# Shaping a minibinder against a transcriptional activator

The target was a transcriptional activator, or possibly one domain of it. Its binding site combined lysine-rich helical surfaces, a cluster of serines and the start of the chain.

Target sequence: MKLSKKDYDLLDKELMQFKDIDKSIATRQMELMSKDGINFITYRTNGLLNHPDMIVEKWSDDLILRNMDIFKETVQKLIEEMDNEQKEIFSLHWLNHQYSWEEVMFYINCSKSSIYRKRKAILKIYAKLKGWH

Starting binder, 69 residues: MSEIYKAVMAMDAKQLDKLLEQTRIGIAEKHGITDDEVFEIWDEVENSYDKPLSAAEYVFAPLAYYLLN

Predicted complex (target, then binder):
Amino acid sequence: MKLSKKDYDLLDKELMQFKDIDKSIATRQMELMSKDGINFITYRTNGLLNHPDMIVEKWSDDLILRNMDIFKETVQKLIEEMDNEQKEIFSLHWLNHQYSWEEVMFYINCSKSSIYRKRKAILKIYAKLKGWH
Amino acid sequence: MSEIYKAVMAMDAKQLDKLLEQTRIGIAEKHGITDDEVFEIWDEVENSYDKPLSAAEYVFAPLAYYLLN
Repeated sequence: MKLSKKDYDLLDKELMQFKDIDKSIATRQMELMSKDGINFITYRTNGLLNHPDMIVEKWSDDLILRNMDIFKETVQKLIEEMDNEQKEIFSLHWLNHQYSWEEVMFYINCSKSSIYRKRKAILKIYAKLKGWH
Repeated sequence: MSEIYKAVMAMDAKQLDKLLEQTRIGIAEKHGITDDEVFEIWDEVENSYDKPLSAAEYVFAPLAYYLLN
């Protein structure tokens, strides 16, 4: 697999979205309910208009939701493949406060050269799990 | 080469971290290139492998593309 600096920067940026993925999924689900004229009151008072199976089918057919679910699942698999140090880096840079790479270097006490290598190692696992070849 | 290789492969993580940083600086100085250009060399070398390279392997990666003297 051949990855450029641009590829690594794209993957790095994409992983930044994982922190809020559950909110993004919920927001899209509510958008789909509003788009079809479904509202909470109608849903609660008229089961024929808001049958749960029809709502689940609309969510399953939505490409944006499907992509969000794939992204979430892929990152969960990434977390399962990481060692303890990689999980710490992931938590610092992509999850909690989303520290810069310079700040991550400080927290884990490593050189610029080492953090560059460690970042790439994580991003290559992620690229592989996404199906990049 | 064999003795240098054995010495590097015997280093702990802290020794390798320092050596890797010194290697980057040394390559940049020897060839008159920037830190980013050294990182690009490491990217290009690593792209020829099917696995992530260890810190020790990163120390030796430029030898295939530059002969370190």

All structures and binding effects described here were computed, and confirming them would take experiments.

In the starting model, binder helix 2 met the target from C110 to S114, while helix 3 reached target K2, L3, K112, S113, Y116 and K120. Helix 4 lay against target R117 and K120. Each round made substitutions in the best design so far.

## Round 1: Positions 24 and 54

With R to G at position 24 and S to D at position 54, predicted affinity came out far behind the starting design. Binder R24 had hydrogen-bonded to target S113, while loop residue S54 had only grazed target R117. The variant could not be placed reliably. Glycine removes the side chain and can destabilize a helix, but neither substitution was tested alone.

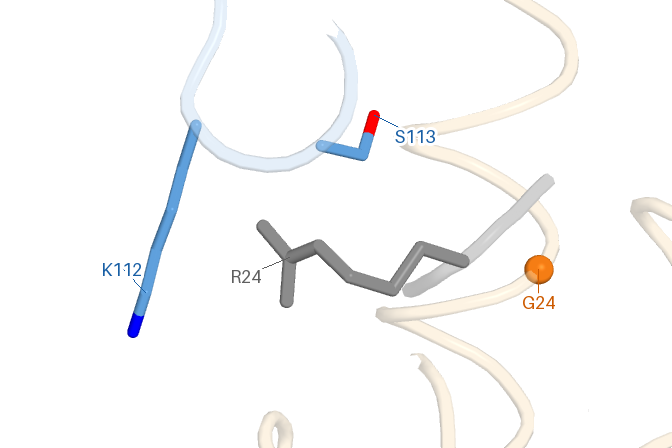
R to G at position 24 near target K112 and S113, with the old side chain gray, the new one orange and target residues blue. Each close-up shows one of several predicted models, with close polar atoms joined by dashes; the text goes by what most predictions agree on, which may be fewer bonds.

## Round 2: Position 17

The prediction for F in place of D at position 17 was much worse binding. Binder D17 had rested against target C110 and S111 and hydrogen-bonded to S111 and S114. Phenylalanine is bulky and its ring cannot replace those bonds, which probably explains why no dependable complex emerged.

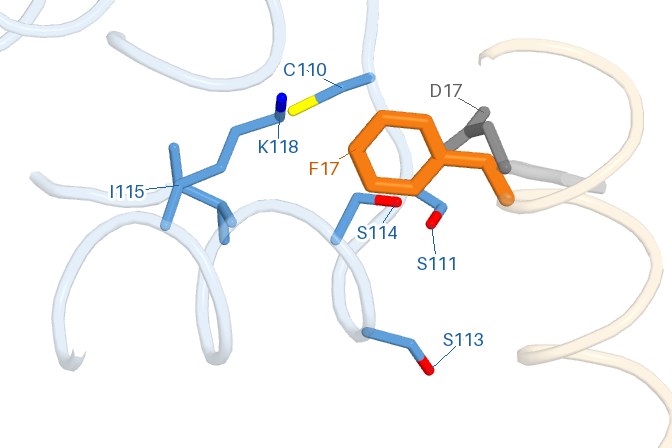
D to F at position 17, overlaid on the earlier pose near target C110, S111 and S114.

## Round 3: Position 21

Changing E to T at position 21 was expected to bind far more loosely than the starting design. Binder E21 had touched target S111 and hydrogen-bonded to the backbone and side chain of S113. Threonine left the binding position uncertain, suggesting that this spot favored a carboxylate acceptor.

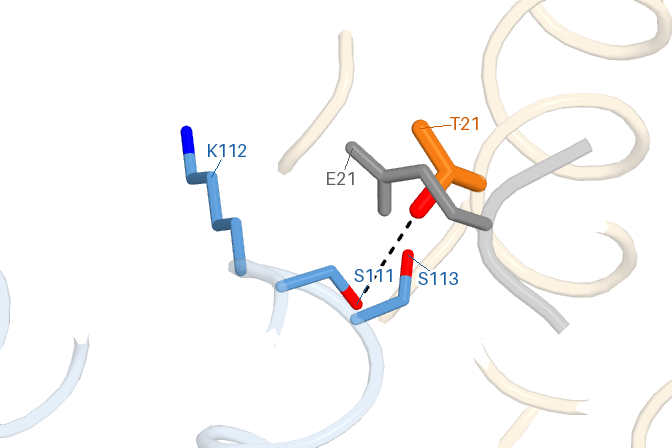
E to T at position 21, with target S111, K112 and S113.

## Round 4: Positions 21, 39, 51 and 54

This variant combined E to R at position 21, F to Y at 39, K to I at 51 and S to H at 54. Its computed affinity fell far behind the start, with no trustworthy pose. Binder F39 had lain against target K112 and Y116, whereas binder K51 and S54 had offered little contact. Reversing the charge at 21, near target K112, was one plausible cause.

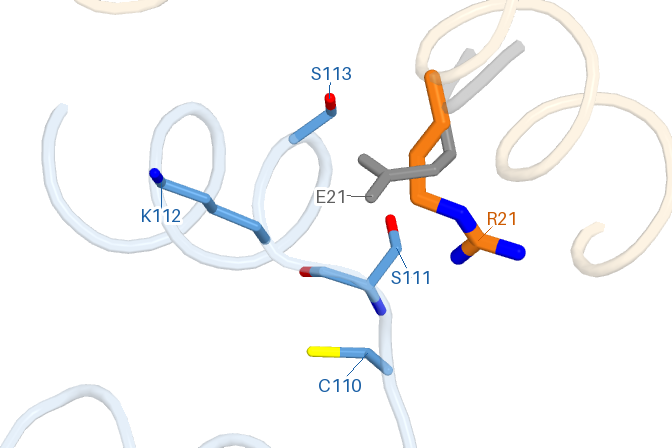
E to R at position 21, overlaid on the earlier pose near target S111, K112 and S113.

## Round 5: Positions 17 and 58

For D to W at position 17 with Y to L at position 58, the forecast was much worse binding. No clear binding mode remained. Tryptophan removed the acid that had engaged the target serines, while leucine removed both the ring that had met target R117 and the hydroxyl available to K120. Either loss could have mattered.

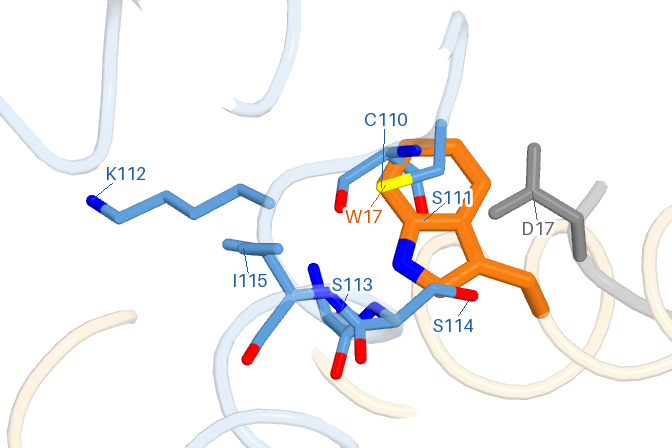
D to W at position 17, overlaid on the earlier pose near target C110, S111 and S114.

## Round 6: Position 62

Changing P to L at position 62 gave tighter predicted binding, and this became the best design so far. Neither residue made a lasting target contact. Elsewhere, binder F39 gained contact with target S113 and binder E46 formed a salt bridge with target K124, although binder D43 lost its packing against target K120. Removing proline may have steadied helix 4 and helped indirectly.

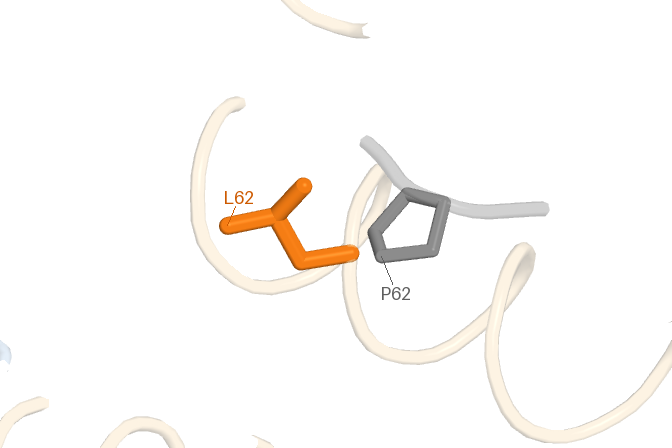
P to L at position 62, with no target residue close enough to draw.

## Round 7: Position 20

With L to E at position 20, modelled affinity came out behind the best design so far. Glutamate kept leucine's contact with target S113 and added a salt bridge to R117. Other contacts appeared too, but binder D17 lost its packing against target S111 and its hydrogen bonds to the S111 backbone and S114. That disruption apparently outweighed the gains.

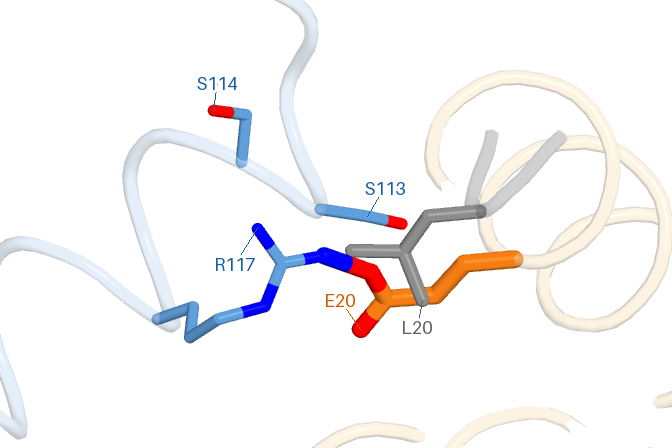
L to E at position 20, with target S113, S114 and R117.

## Round 8: Positions 20 and 39

Pairing L to S at position 20 with F to H at position 39 meant much worse predicted binding. Both original residues had pressed against target S113, with binder F39 also covering target K112 and Y116. The variant had no reliable placement, perhaps because smaller, more polar side chains filled this patch poorly.

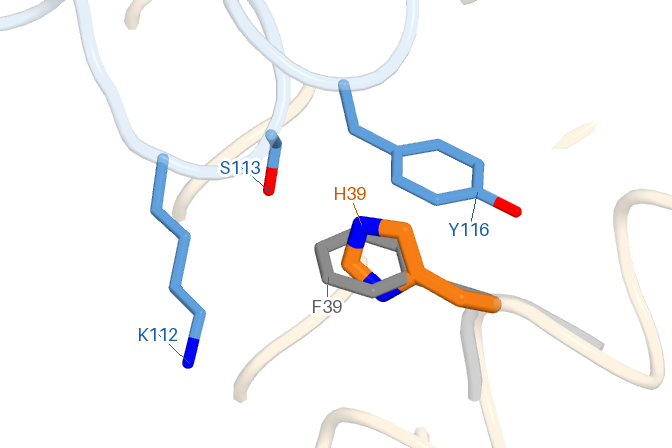
F to H at position 39, overlaid on the earlier pose near target K112, S113 and Y116.

## Round 9: Positions 21 and 55

Together, E to D at position 21 and A to F at position 55 were predicted to tighten binding, and both were carried forward. The shorter acid kept the hydrogen bonds to target S113 and now nestled against it as well. Phenylalanine leaned on target R117, which alanine had scarcely reached. Binder D35, D36 and D43 also gained contact with target K112, K5 and Y8, respectively. Either substitution could have improved the fit.

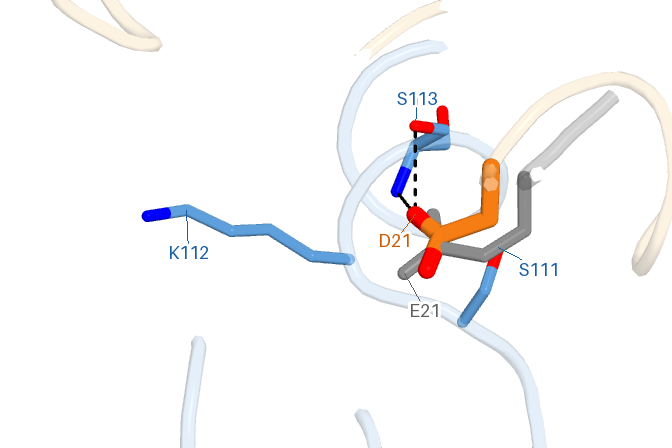
E to D at position 21, with target S111, K112 and S113.

## Round 10: Position 39

With F to L at position 39, computed affinity trailed the best design so far by a wide margin. Phenylalanine had spanned target K112, S113 and Y116, but leucine reached only Y116. Binder D35 also lost its packing against target K112. The breadth of the ring therefore seemed to matter beyond hydrophobicity alone.

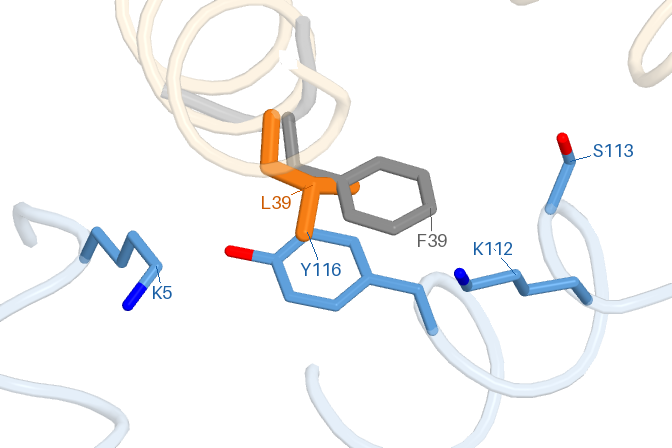
F to L at position 39, with target K112, S113 and Y116.

## Round 11: Position 6

For K to E at position 6, the prediction was essentially no change, and the substitution was not kept. This helix 1 position made no persistent target contact with either charge, which probably explains its tolerance.

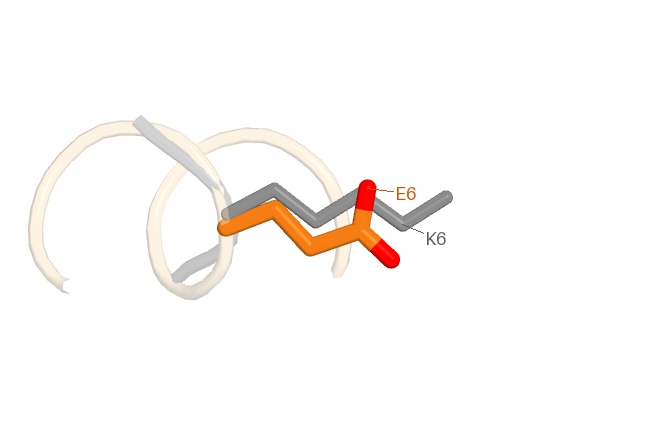
K to E at position 6, with no target residue close enough to draw.

## Round 12: Positions 21 and 40

Combining D to H at position 21 with E to Y at position 40 was expected to loosen binding greatly. Binder D21 had hydrogen-bonded to target S113, and binder E40 had touched target K5. No convincing complex formed in the model, possibly because two acids facing a basic surface were removed.

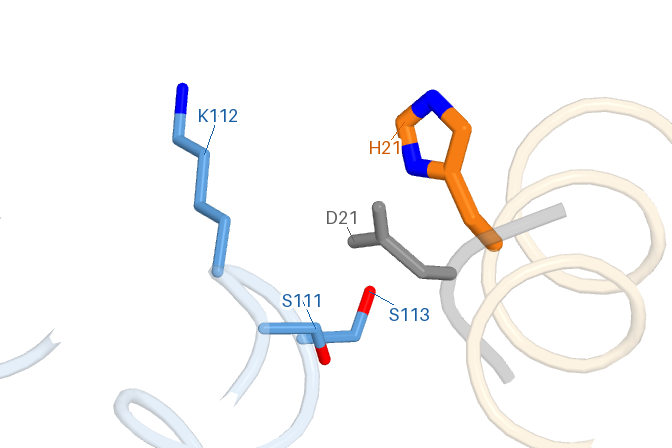
D to H at position 21, with target S111, K112 and S113.

## Round 13: Positions 55 and 61

With F to M at position 55 and A to V at position 61, predicted affinity came out about even, and the best design so far stood. Methionine preserved the contact with target R117, and the backbone of binder L53 gained a hydrogen bond to that arginine. Position 61 stayed out of steady contact. A flexible nonpolar chain could apparently stand in for the ring here.

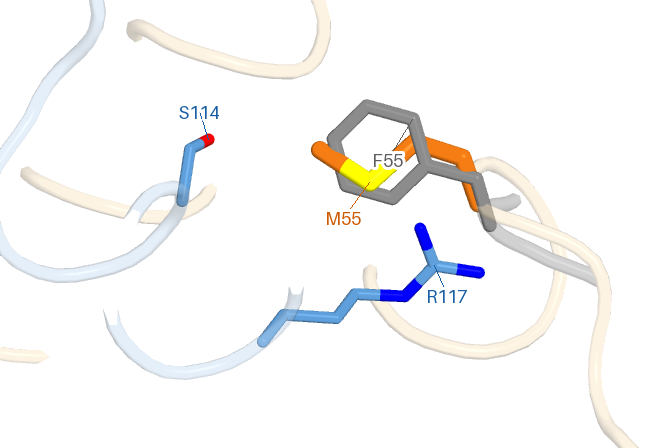
F to M at position 55, with target S114 and R117.

## Round 14: Positions 6, 18, 27 and 61

This round combined K to E at position 6, K to S at 18, I to L at 27 and A to V at 61. The forecast was better binding, and all four were kept. None consistently touched the target before or after, so contacts did not explain the gain. The substitution at 6 had been neutral alone, pointing to the others or their combination.

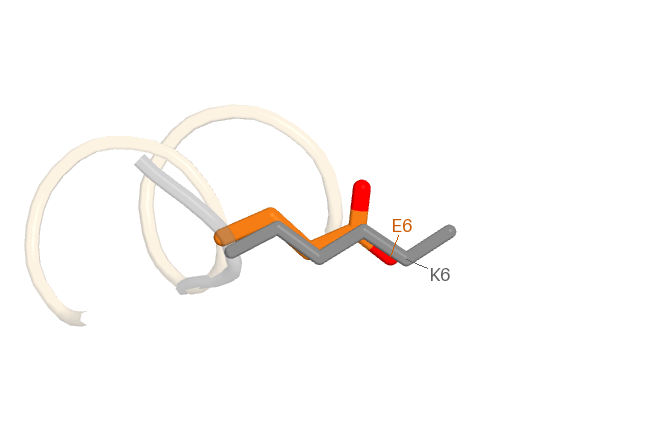
K to E at position 6, with no target residue near enough to show.

## Round 15: Position 43

Changing D to E at position 43 gave far looser predicted binding than the best design so far. Glutamate kept the salt bridge to target K120 and added a hydrogen bond to Y8, but lost aspartate's packing and hydrogen bond with Y116. Binder D36 also parted from target K5, and binder D50 lost its salt bridge to target K2. One extra methylene seemed enough to upset the fit.

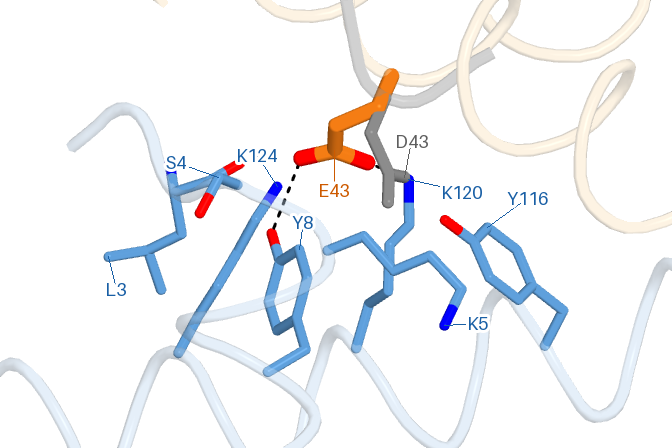
D to E at position 43, with target K5, Y8, Y116 and K120.

## Round 16: Positions 17, 20, 40 and 58

With D to E at position 17, L to M at 20, E to D at 40 and Y to F at 58, modelled affinity fell far behind. The binder adopted a different pose, in which these positions met target W101, Y116, R117 and K112, respectively. Although each substitution was conservative, together they may have spoiled the geometry that had held the binder against the target serines and K120.

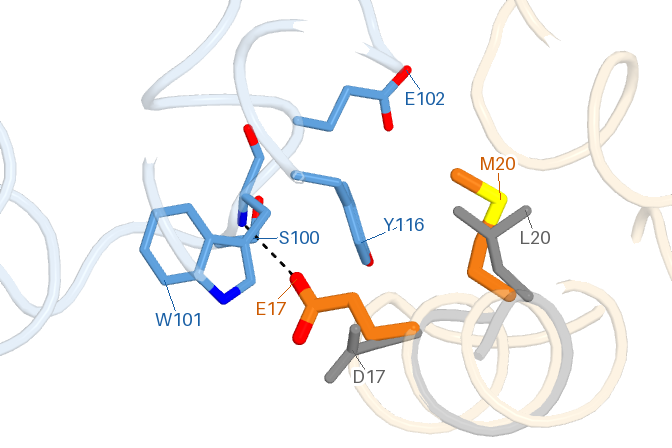
D to E at position 17 and L to M at position 20, with the old binder overlaid on the new pose near target W101 and Y116.

## Round 17: Positions 21, 35, 47 and 53

For D to E at position 21, D to W at 35, N to L at 47 and L to I at 53, the prediction was much worse binding, with no settled pose. Glutamate at 21 had been accommodated earlier, and binder L53 had only brushed target R117. Likelier causes were the loss of binder D35's salt bridge to target K112 or of binder N47's hydrogen bond to the target L3 backbone.

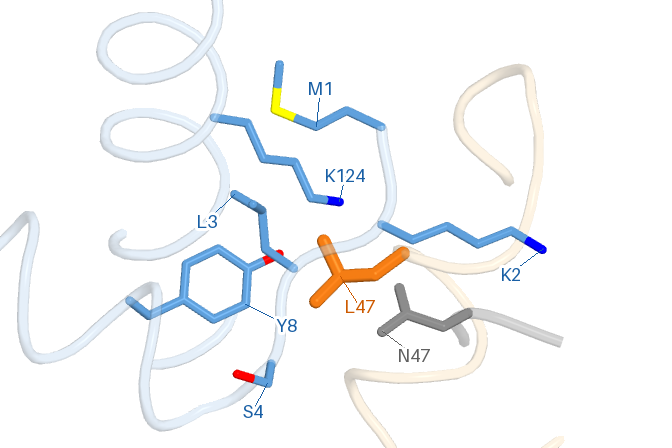
N to L at position 47, overlaid on the earlier pose near target K2, L3 and Y8.

## Round 18: Positions 43 and 58

Together, D to W at position 43 and Y to E at position 58 were predicted to loosen binding sharply. Tryptophan lay against target K5, Y8 and K120 but gave up the hydrogen bond to Y116 and the salt bridge to K120. Glutamate formed salt bridges with tyrosine's former partners, target R117 and K120. These apparently could not compensate, although the two effects were not separated.

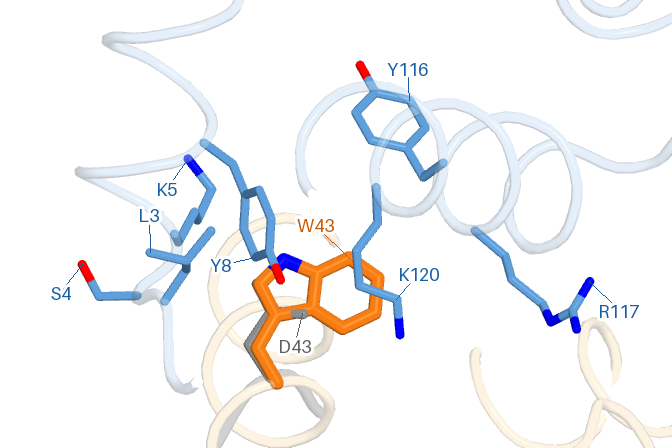
D to W at position 43, with target K5, Y8, Y116 and K120.

## Round 19: Positions 17, 24, 39 and 46

With D to N at position 17, R to H at 24, F to M at 39 and E to S at 46, computed affinity came out far behind, and the pose was unresolved. The first three positions had engaged the target between C110 and Y116, while binder E46 had paired with target K120 and K124. Removing two acids, a long hydrogen-bond donor and a ring may have weakened several anchors at once.

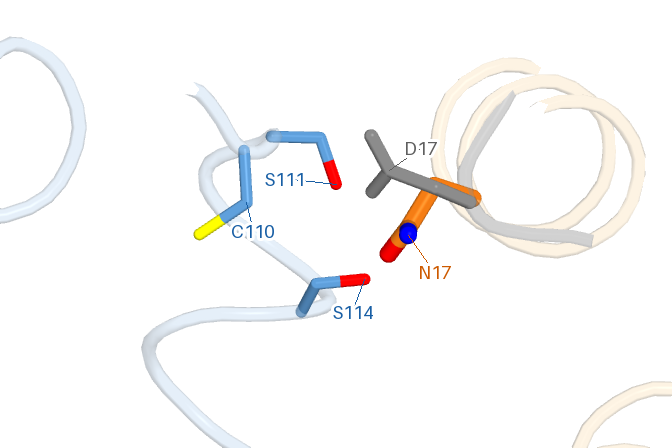
D to N at position 17, overlaid on the earlier pose near target C110, S111 and S114.

## What the target wants from a binder

The best design overall came from round 14 and was predicted to bind far better than the start. It carried the new residues E6, S18, D21, L27, F55, V61 and L62, and its interface was modelled with confidence.

Final sequence: MSEIYEAVMAMDAKQLDSLLDQTRIGLAEKHGITDDEVFEIWDEVENSYDKPLSFAEYVFVLLAYYLLN

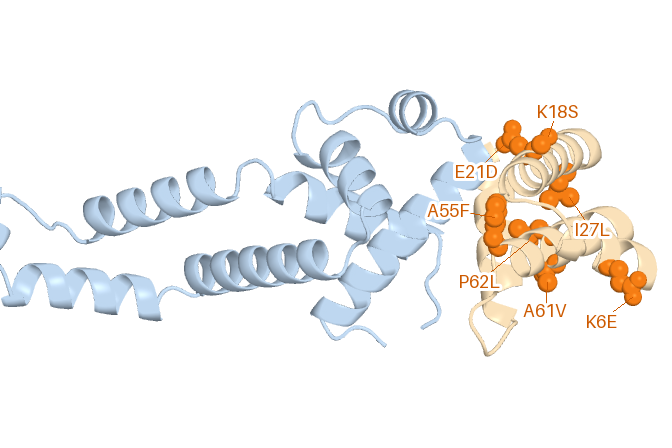
The final complex, with the target pale blue, the binder pale orange and side chains that differ from the start as orange spheres.

The predictions favored precisely placed acids. Binder D17 and D21 engaged the target serines, with glutamate also accommodated at 21, while position 43 preferred aspartate to reach target Y116 and K120. Binder D35, E46 and D50 paired with target lysines, and binder R24, N47 and Y58 supplied hydrogen bonds, although none of these six was tested alone.

For packing, the models favored phenylalanine at binder position 39, leucine at 20 and a sizeable nonpolar residue at 55, facing target R117. Away from the interface, they preferred leucine to proline at 62. They argued against removing the acids at 17 and 21, lengthening the one at 43, shrinking the side chain at 39, or trading established hydrogen bonds for a new salt bridge.